Questions and answers on a nanobody against TonB

The target is the energy transducer TonB from an unclassified Flavobacterium, a protein family that passes energy from the inner membrane to transporters in the outer membrane. The site poses a mixed chemical problem: flexible tyrosines near the start of the chain, an acid and a base side by side on a helix, and strands that offer exposed backbone beside greasy and polar side chains. A binder has to satisfy all of these at once. Every structure and every verdict on binding here is computed, and none has been measured.

The target, which may be one domain of the protein, reads: MYYNERADIKSEFPGGAEALERFIKENYKNPKTEITGRIHIGFVIEKDRTLSDIKVLGDMDHRAEAIQVLKISPKWTPAKIKNNPVRVVYTLPIAIN

The binder is a nanobody, numbered sequentially along its chain, and the first template reads: QVQLVESGGGLVQAGGSLRLSCAASGSVFGIIKMGWYRQAPGKERELVAAINILYDLPYYADSVKGRFTISRDNAKNTVYLQMNSLKPEDTAVYYCAALLATTYRNYWGQGTQVTVSS

Backbone model:
Amino acid sequence: MYYNERADIKSEFPGGAEALERFIKENYKNPKTEITGRIHIGFVIEKDRTLSDIKVLGDMDHRAEAIQVLKISPKWTPAKIKNNPVRVVYTLPIAIN
Amino acid sequence: QVQLVESGGGLVQAGGSLRLSCAASGSVFGIIKMGWYRQAPGKERELVAAINILYDLPYYADSVKGRFTISRDNAKNTVYLQMNSLKPEDTAVYYCAALLATTYRNYWGQGTQVTVSS
């Protein structure tokens, strides 16, 4: 298992980083409006392009919602090292307003 | 409020070994990555090795692959850097860093000197 940024061919959300950010914002439901913060989301992109092992650290009140959004993600493009599909870890911060 | 305490630096001959330790205390539950950076005189601080806390996934700079090993103990708040086959070009101040999810900022230790003589 590798970091995605270290793969020869990186896994991407369909449409790239802007599409990923839009997908999260559009599908993030019921944020607690009086709580702002940052969350750190990690997940594994599997060889079959599905997401697994979703983990969230940071603001506790947003964990369940962040996990639910990623469960409905479309398949990502496969990551490869030396032209072989590999499992990769992808992580990102998300600001919650 | 994370405090990082480094230890294990010193003077060693080329080909020798050192083990650095970094203990984190304070608000440690938000740490998502810990690692080691180094800075030689007149050079930029550079990442040497890091470990993701969520996935226990290590990373190594190309210059240290196969010679250095990063690890955590079972307490999850201490990381180690085992440095083997040391070379004079490994001479630097080594800084422990911890990345916190809540601030998305690195917090730094005070640094420990590693000097490798030929």

In the starting model, the CDR2 loop does much of the work. Binder Tyr55 hydrogen-bonds through its side chain to the backbone of target Gly42, Phe43 and Asp53, and rests against Val44, Lys55 and Val89. Binder Leu57 sits against target Tyr2, Tyr3 and Val89, while binder Tyr59 meets target Arg6. CDR1 and CDR3 add Ile32 and Ala101 against His40, and Tyr104 against Pro93.

Hey, Phe29→Ser + Asn52→Asp, one mutation in CDR1 and one in CDR2: good idea or bad idea for binding?
Result: Good idea; predicted affinity rises, and both mutations enter the template. Phe29 has no steady contact with the target, and Ser29 only grazes target Leu57. Asn52 already touches Tyr3 and bonds to it through its backbone; Asp52 keeps both and adds a side-chain hydrogen bond to Tyr3. That extra polar contact may help, though the two mutations are not separated.

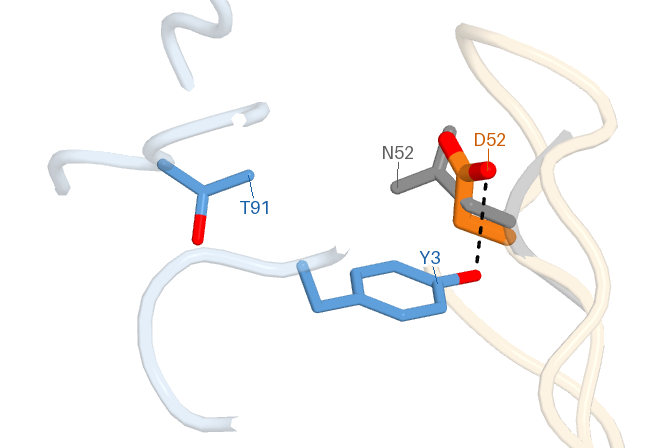
Close-up of Asn52→Asp near target Tyr3 and Thr91, with the old side chain gray, the new one orange and the target's residues blue. In every panel, a dashed line is a polar contact in that particular model; the discussion ignores those that don't recur across predictions.

I need a binder at least as good as the template. Does the Ile51→Trp + Leu54→Ser + Tyr55→Lys mutant, changed only in CDR2, clear that bar?
Result: No, it is predicted to fall far short, and the template stands. In the template, Ile51 lightly touches Tyr3, Leu54 covers target Lys55 and bonds to it through its backbone, and Tyr55 holds the strand backbone. The mutant has no trustworthy placement, so its contacts cannot be compared. One plausible factor is that Lys55 brings a positive charge close to the target's own Lys55.

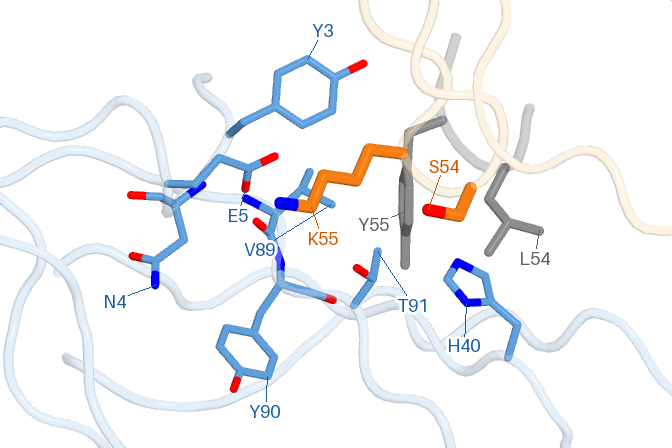
Close-up of Tyr55→Lys and Leu54→Ser, with the mutant laid onto the earlier pose, near target Tyr3, Asn4, Glu5, His40, Val89, Tyr90 and Thr91.

Kindly let me know what you would expect Gly30→Phe + Tyr55→Arg, in CDR1 and CDR2, to do to the strength of binding, if anything.
Result: Probably weaken it a great deal, by the prediction; the template is unchanged. Gly30 only brushes target Leu57, whereas Tyr55 is bonded to the backbone of Gly42, Phe43 and Asp53 and surrounded by side chains. The model cannot place this mutant reliably. Arginine lacks tyrosine's neutral aromatic ring, which may matter here, but Phe30 could share the blame.

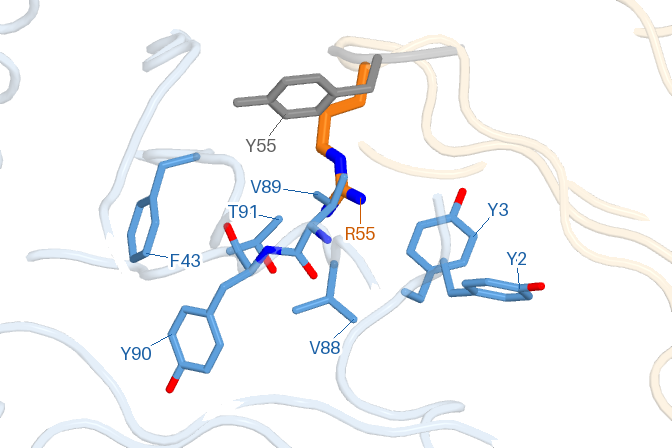
Close-up of Tyr55→Arg, with the mutant laid onto the earlier pose, near target Tyr2, Tyr3, Phe43, Val88, Val89, Tyr90 and Thr91.

Does Tyr55→Phe + Ala101→Ser, in CDR2 and CDR3, favour binding or disfavour it?
Result: Neither, it seems; predicted binding is about the same, and the template is kept. Phe55 gives up the hydrogen bonds to the target backbone but still rests against Gly42, Phe43, Asp53, Lys55 and Val89. Ser101 stays loosely near Arg38 and His40, and now target Leu57 too. Asp52 loses its side-chain bond to Tyr3, and Leu54 its backbone bond to Lys55. The aromatic ring may therefore count for more than the hydroxyl, unless Ser101 offsets a loss.

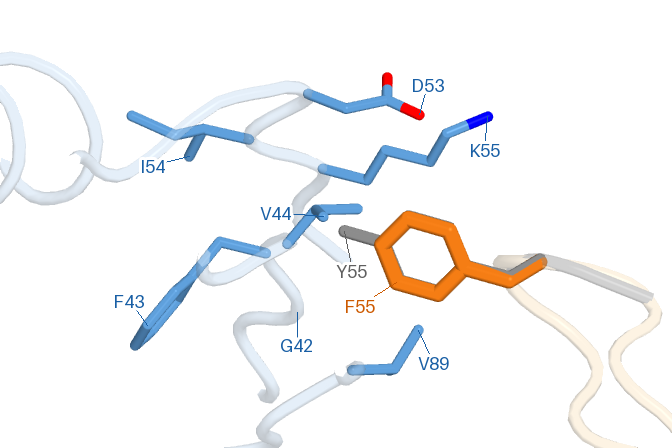
Close-up of Tyr55→Phe near target Gly42, Phe43, Val44, Asp53, Ile54, Lys55 and Val89.

I would appreciate it if you could let me know whether the Asp52→Phe + Tyr55→Gln mutant, with both mutations in CDR2, tends to improve or spoil binding to the target.
Result: It tends to spoil it badly, according to the prediction, and neither mutation is kept. Asp52 bonds to Tyr3 through both backbone and side chain, and Tyr55 bonds to and covers the neighbouring strand. No dependable pose emerges for the mutant. Glutamine is polar but has no ring, so it may fill the Tyr55 site poorly; the part played by Phe52 is not isolated.

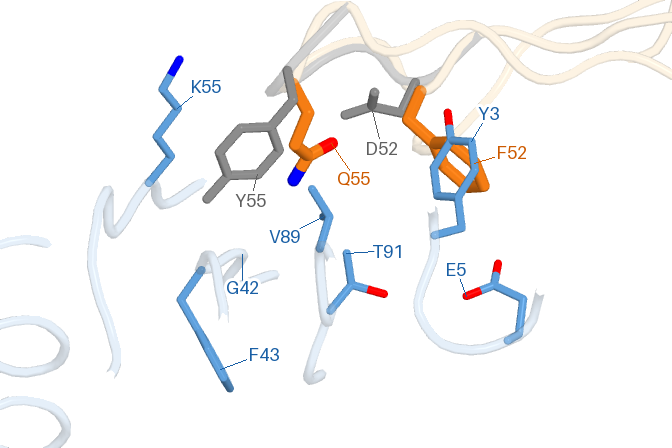
Close-up of Tyr55→Gln and Asp52→Phe, with the mutant laid onto the earlier pose, near target Tyr3, Glu5, Gly42, Phe43, Lys55, Val89 and Thr91.

Which direction does the affinity for the target move with Ile51→Asn + Leu54→Ala + Leu57→Asp, all in CDR2?
Result: Downward, and by a large predicted margin; the template stays. Leu57 lies against target Met1, Tyr2, Tyr3 and Val89 and bonds to Tyr3 through its backbone. Leu54 covers target Lys55, and Ile51 touches Tyr3 lightly. The mutant's pose is too uncertain to read. A charged aspartate probably suits the largely greasy and aromatic surroundings of Leu57 badly, but the other two mutations also remove greasy surface.

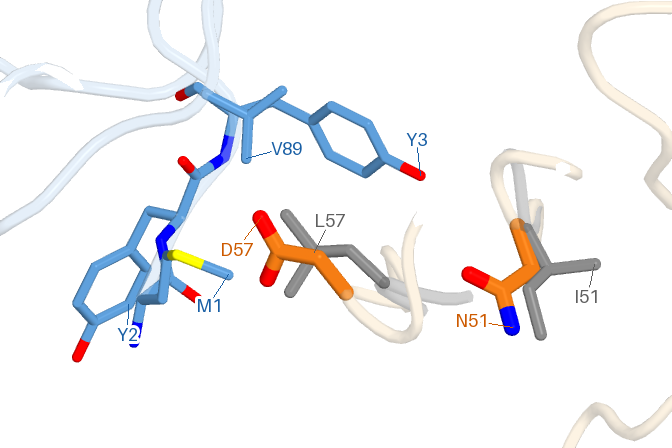
Close-up of Leu57→Asp and Ile51→Asn, with the mutant laid onto the earlier pose, near target Met1, Tyr2, Tyr3 and Val89.

Hey, Ile51→Arg + Tyr55→Asp, again within CDR2: good idea or bad idea for binding?
Result: Bad idea; predicted binding drops sharply, and the template is untouched. Ile51 has only a light touch on Tyr3, while Tyr55 is bonded to the strand backbone and flanked by Phe43, Lys55 and Val89. The model offers no firm pose for the mutant. Aspartate is much smaller than tyrosine and has no ring, so it probably leaves this contact surface largely unfilled.

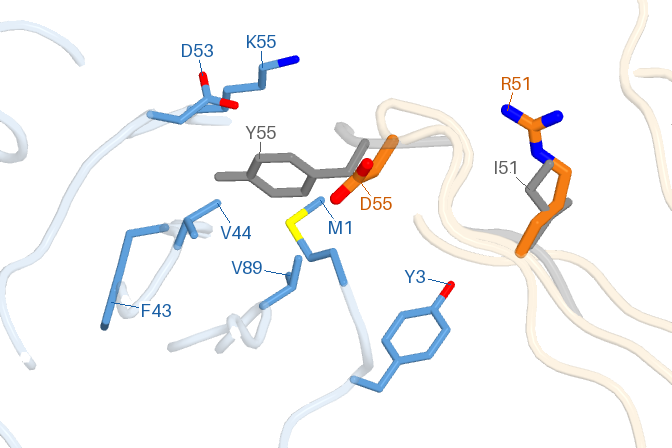
Close-up of Tyr55→Asp and Ile51→Arg, with the mutant laid onto the earlier pose, near target Met1, Tyr3, Phe43, Val44, Asp53, Lys55 and Val89.

I need a binder at least as good as the template. Does the Lys33→His + Leu57→Val mutant, changed in CDR1 and CDR2, clear that bar?
Result: No, the prediction puts it far below, and the template remains. Lys33 forms a salt bridge with target Glu5, and Leu57 sits among Met1, Tyr2, Tyr3 and Val89. There is no reliable pose from which to read the replacements. Histidine is a less dependable positive charge than lysine, and valine is smaller than leucine; either change could hurt, and this mutant cannot tell them apart.

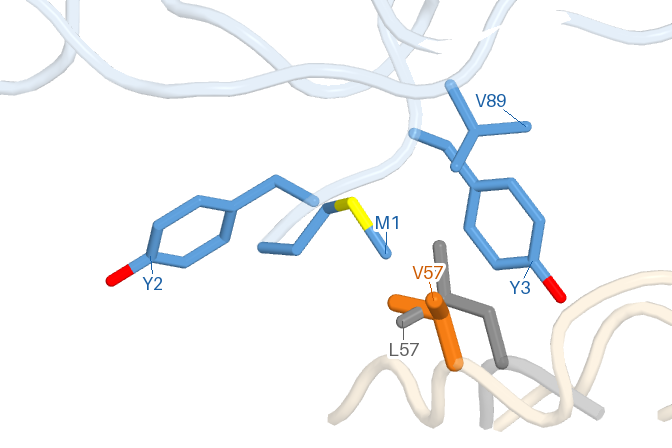
Close-up of Leu57→Val near target Met1, Tyr2, Tyr3 and Val89.

Kindly let me know what you would expect Gly30→Asp + Lys33→Arg, both in CDR1, to do to the strength of binding, if anything.
Result: Probably strengthen it; the mutant is predicted to be better, and both mutations join the template. Position 30 only grazes target Leu57 before and after. Arg33 keeps the salt bridge with Glu5 and also rests against Tyr3. Elsewhere, Ala50 gains a backbone bond to Tyr3, while Leu47 and Tyr59 gain contacts with Arg6. Against that, Ile32 moves off His40, Leu54 off Lys55, and Asp52 loses its side-chain bond to Tyr3. A larger side chain with the same charge may explain part of the gain.

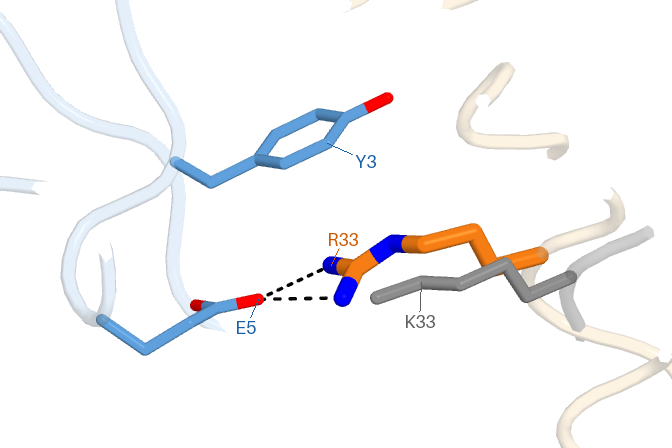
Close-up of Lys33→Arg near target Tyr3 and Glu5.

Does Leu99→Asn + Ala101→Leu + Asn106→Asp, all in CDR3, favour binding or disfavour it?
Result: Favours it, by the prediction, and all three mutations are carried forward. Positions 99 and 106 have no steady contact with the target before or after. Ala101 rests against His40, whereas Leu101 lies only loosely near Glu5 and Arg6. Ile32 returns to His40, Ile51 gains a backbone bond to Tyr3, and Tyr104 bonds to His40 while giving up its bond to the Thr91 backbone. Leu47 also leaves Arg6. These mixed changes do not show which mutation helps.

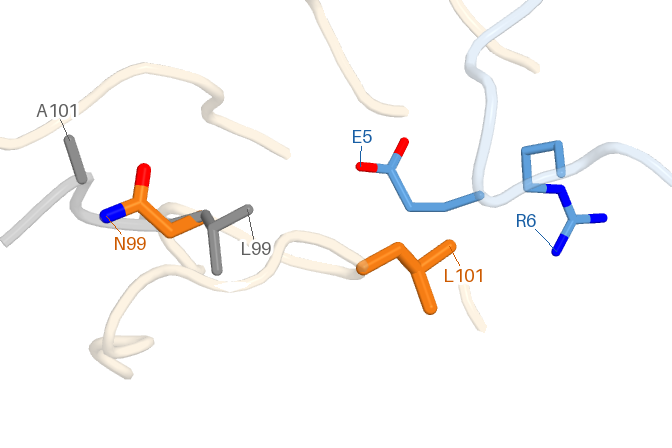
Close-up of Ala101→Leu and Leu99→Asn, with the old binder laid onto the new pose, near target Glu5 and Arg6.

I would appreciate it if you could let me know whether the Ile32→Trp + Asp52→Asn mutant, changed in CDR1 and CDR2, tends to improve or spoil binding to the target.
Result: It tends to spoil it, with a large predicted loss, so the template is retained. Trp32 keeps Ile32's contacts with His40 and Thr91 and adds target Leu57. Asn52 keeps the backbone bond to Tyr3 and still touches it. Yet Ala50 and Ile51 lose their backbone bonds to Tyr3, and binder Leu57 leaves Met1. The bulk of tryptophan may disturb its neighbours, though the loss of Asp52's charge is not ruled out.

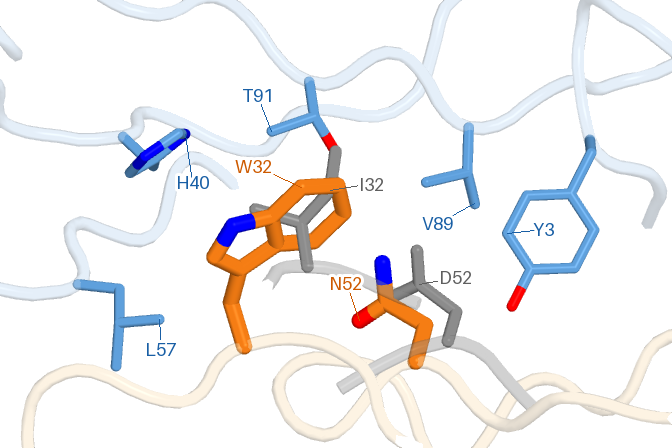
Close-up of Ile32→Trp and Asp52→Asn near target Tyr3, His40, Leu57, Val89 and Thr91.

Which direction does the affinity for the target move with Tyr55→Phe + Leu57→Val, two mutations in CDR2?
Result: Downward, and far downward in the prediction; the template does not change. Phe55 keeps its neighbours but loses the bonds to the target backbone. Val57 still meets Tyr2, Tyr3 and Val89, but not Met1, and its backbone bond to Tyr3 is gone. Ser29, Ile32 and Arg33 also lose contacts, while Leu54, Leu101 and Tyr104 gain some. Valine's smaller side chain may cover this patch less well, but the pair is not separated.

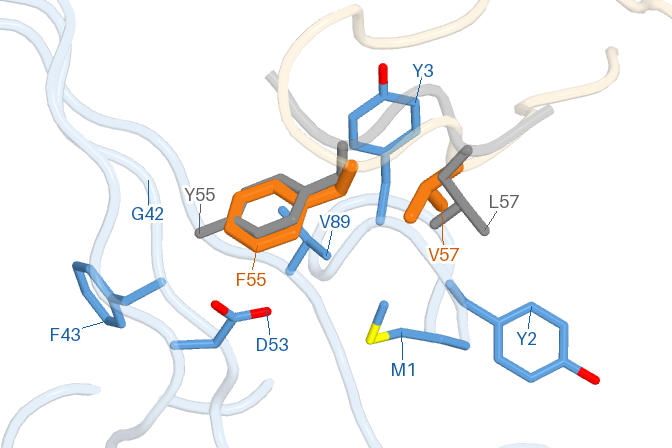
Close-up of Tyr55→Phe and Leu57→Val near target Met1, Tyr2, Tyr3, Gly42, Phe43, Asp53 and Val89.

Hey, Asp30→Glu + Arg33→His + Tyr104→Phe, two mutations in CDR1 and one in CDR3: good idea or bad idea for binding?
Result: Bad idea; predicted binding falls heavily, and the template holds. Asp30 only skims His40, and Glu30 has no steady contact. His33 loses both the salt bridge with Glu5 and the contact with Tyr3. Phe104 gives up the bond to His40 and the contact with Pro93, and ends up against Arg38. Backbone bonds from Ser29, Ala50 and Ile51 vanish too. Losing Arg33's firm positive charge is one likely factor among several.

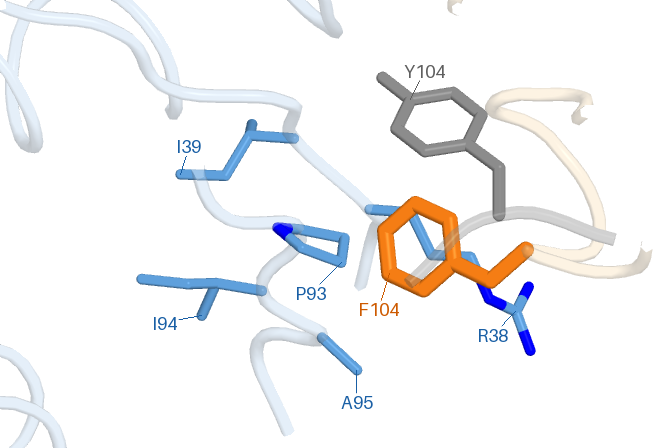
Close-up of Tyr104→Phe, with the old binder laid onto the new pose, near target Arg38, Ile39, Pro93, Ile94 and Ala95.

I need a binder at least as good as the template. Does the Arg33→Asn + Tyr55→Phe + Leu101→Val mutant, with one mutation in each CDR, clear that bar?
Result: No, it is predicted to land far short, and the template stays in place. Asn33 has no steady contact where Arg33 had Glu5 and Tyr3. Phe55 keeps its neighbours and adds Val44, without the backbone-directed bonds. Val101 loses the loose contact with Glu5 and Arg6. Leu54 gains Lys55, but Ser29, Ala50 and Ile51 lose backbone bonds. Asparagine carries no charge to pair with Glu5, which may contribute.

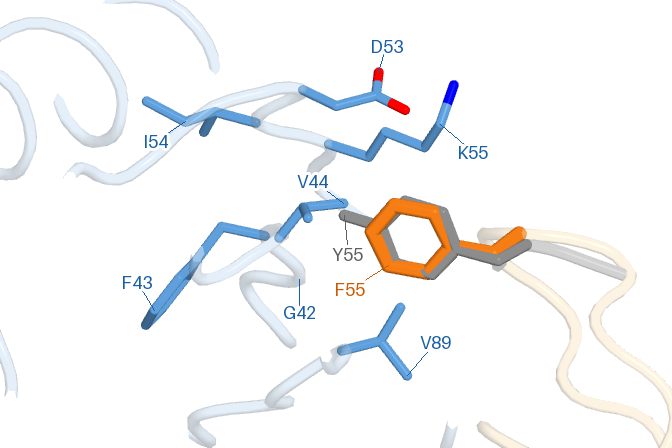
Close-up of Tyr55→Phe near target Gly42, Phe43, Val44, Asp53, Ile54, Lys55 and Val89.

Kindly let me know what you would expect Arg33→His + Ile51→Arg + Asp52→Phe, in CDR1 and CDR2, to do to the strength of binding, if anything.
Result: Probably weaken it severely, by the prediction, and the template is kept. His33 again has no steady contact. Arg51 lies only loosely by Tyr3, without Ile51's backbone bond. Phe52 touches Tyr3, His40 and Thr91, but the backbone bond from position 52 is lost, as are those from Ser29 and Ala50. Some new contacts appear through Ile32, Leu54 and Tyr60. The missing charge pair with Glu5 may outweigh them.

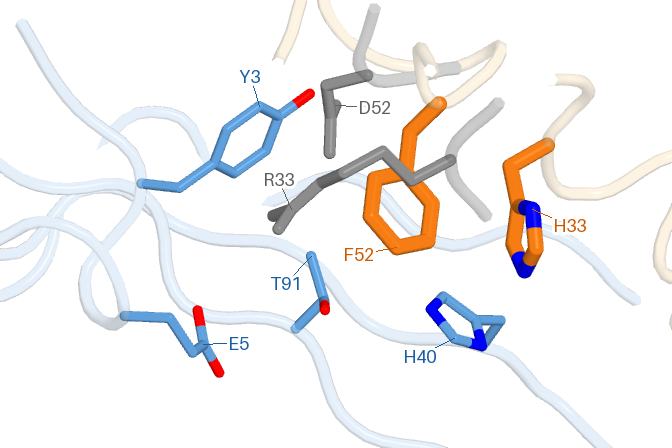
Close-up of Asp52→Phe and Arg33→His near target Tyr3, Glu5, His40 and Thr91.

Does Ile32→Asn + Tyr104→Ile, in CDR1 and CDR3, favour binding or disfavour it?
Result: Disfavours it; the mutant is predicted to be worse, and the template stands. Ile32 rests against His40 and Thr91, while Asn32 merely skims Thr91. Tyr104 bonds to His40 and lies against it and Pro93, while Ile104 has no steady contact. Backbone bonds from Ser29 and Ile51 also go, though Leu54 and Tyr55 gain neighbours. Ile104 has neither a ring nor a polar group with which to replace tyrosine, a likely part of the loss.

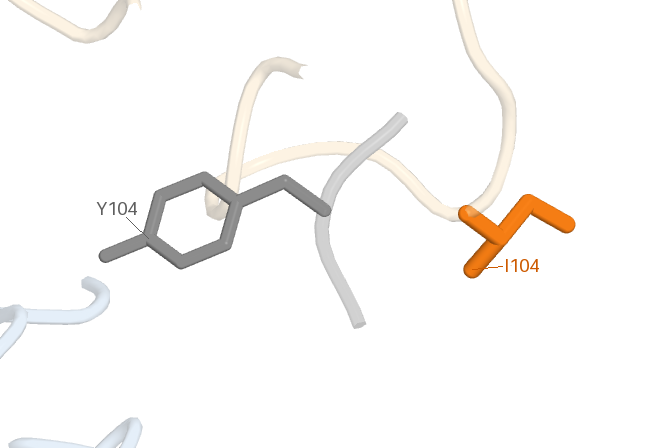
Close-up of Tyr104→Ile, with the old binder laid onto the new pose and no target residue close enough to be drawn.

I would appreciate it if you could let me know whether the Tyr55→Glu + Tyr59→Glu mutant, with both mutations in CDR2, tends to improve or spoil binding to the target.
Result: It tends to spoil it, and the predicted drop is large; the template is unaltered. Tyr55 bonds to the backbone of Gly42, Phe43 and Asp53, and Tyr59 rests against Tyr3 and Arg6 with a hydrogen bond to Arg6. The model gives no pose worth trusting for the mutant. Two aromatic rings disappear together, which probably costs contact surface even though positive target residues lie nearby.

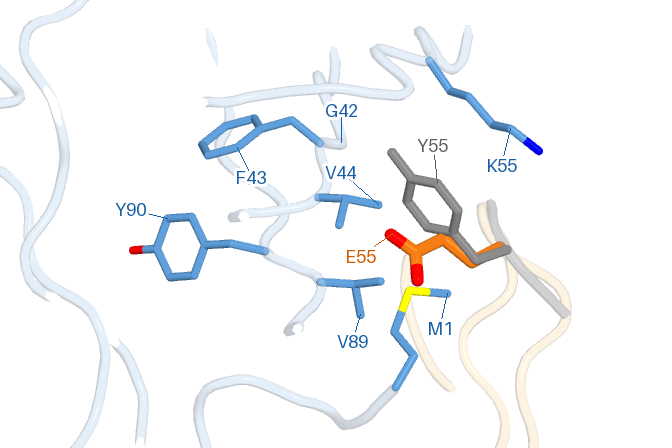
Close-up of Tyr55→Glu, with the mutant laid onto the earlier pose, near target Met1, Gly42, Phe43, Val44, Lys55, Val89 and Tyr90.

Which direction does the affinity for the target move with Tyr59→Lys + Tyr104→His, in CDR2 and CDR3?
Result: Downward, with a large predicted loss, and the template remains as it is. Lys59 still touches Tyr3 and gains a salt bridge with Glu5, but loses Arg6. His104 keeps Pro93 and swaps His40 for Arg38. Contacts made by Ser29, Ile32 and Arg33 are lost, Leu54 gains some, and binder Lys65 comes close to target Arg6. That meeting of like charges may hurt, but the new contacts leave the size of the drop largely unexplained.

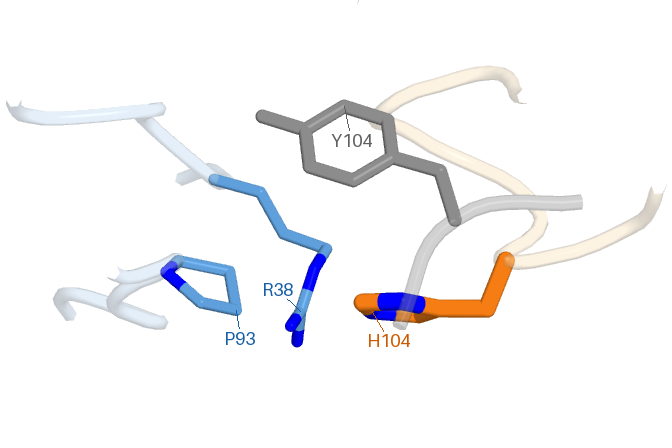
Close-up of Tyr104→His, with the old binder laid onto the new pose, near target Arg38 and Pro93.

Hey, Asp52→Phe + Thr102→Ile, in CDR2 and CDR3: good idea or bad idea for binding?
Result: Bad idea; predicted binding drops a long way, and neither mutation is adopted. Phe52 keeps the backbone bond to Tyr3 and gains Val89 and Thr91. Thr102 only skims Glu5, whereas Ile102 rests against Arg38, and Leu101 moves onto His40. Ser29 and Ala50 lose backbone bonds, and Ile32 leaves Thr91. Phenylalanine's bulk and lack of charge may suit position 52 poorly despite the added contacts.

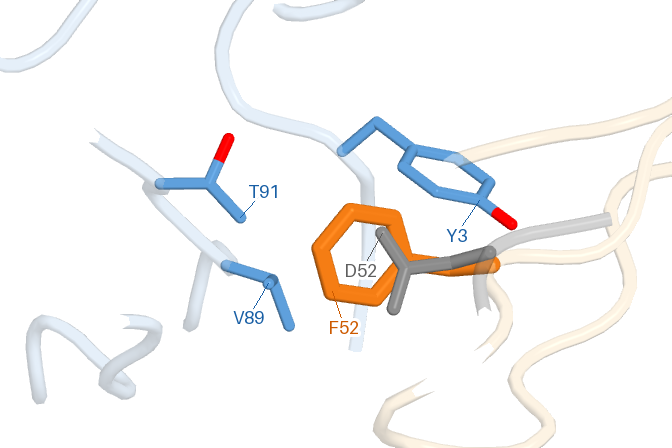
Close-up of Asp52→Phe near target Tyr3, Val89 and Thr91.

The overall best is therefore the template carrying Phe29→Ser, Gly30→Asp, Lys33→Arg, Asn52→Asp, Leu99→Asn, Ala101→Leu and Asn106→Asp. It is predicted to bind far better than the starting design, with moderate confidence in its interface, and reads: QVQLVESGGGLVQAGGSLRLSCAASGSVSDIIRMGWYRQAPGKERELVAAIDILYDLPYYADSVKGRFTISRDNAKNTVYLQMNSLKPEDTAVYYCAANLLTTYRDYWGQGTQVTVSS

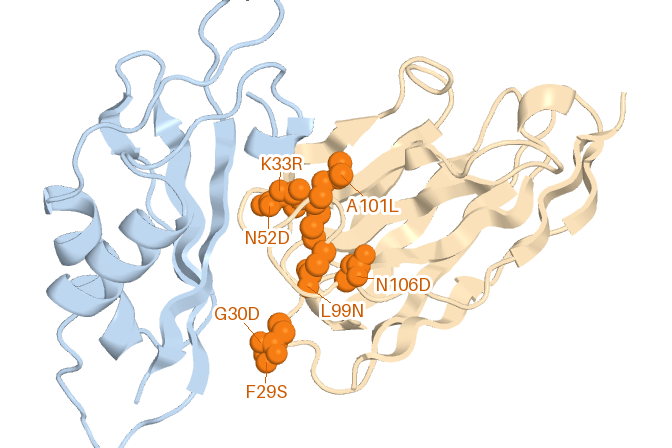
The whole final complex, with the target pale blue, the binder pale orange and the side chains that differ from the start shown as orange spheres.

What does this target want from a binder? The predictions favour an aromatic side chain at position 55, against the strand around Gly42 and Phe43. Phenylalanine holds level in one pairing and fails in two others, so tyrosine is the safer choice; charged residues and glutamine all accompany large losses. At position 57, leucine suits the patch formed by Met1, Tyr2, Tyr3 and Val89, and both valine and aspartate appear only in poor mutants.

Position 33 favours a lasting positive charge facing Glu5, with arginine in the best design; histidine and asparagine are best avoided. Position 52 favours a small polar residue beside Tyr3, aspartate in the best design, and phenylalanine fares badly there each time. Tyrosines at 59 and 104 look worth keeping, near Arg6 and near His40 and Pro93, as does isoleucine at 32 beside His40 and Thr91. Every mutation tried at these three positions came with a partner, so none is condemned alone.

Leucine at 101 belongs to the best design, but its contacts are loose and its own share of the gain is unknown. The same doubt covers positions 29, 30, 99 and 106, which change in successful mutants with little or no side-chain contact to explain why. More broadly, new contacts do not guarantee a better prediction: several mutants gain them and still fall, often as backbone bonds from Ser29, Ala50 or Ile51 to the target disappear. The predictions favour keeping that backbone network intact while tuning the side chains around it.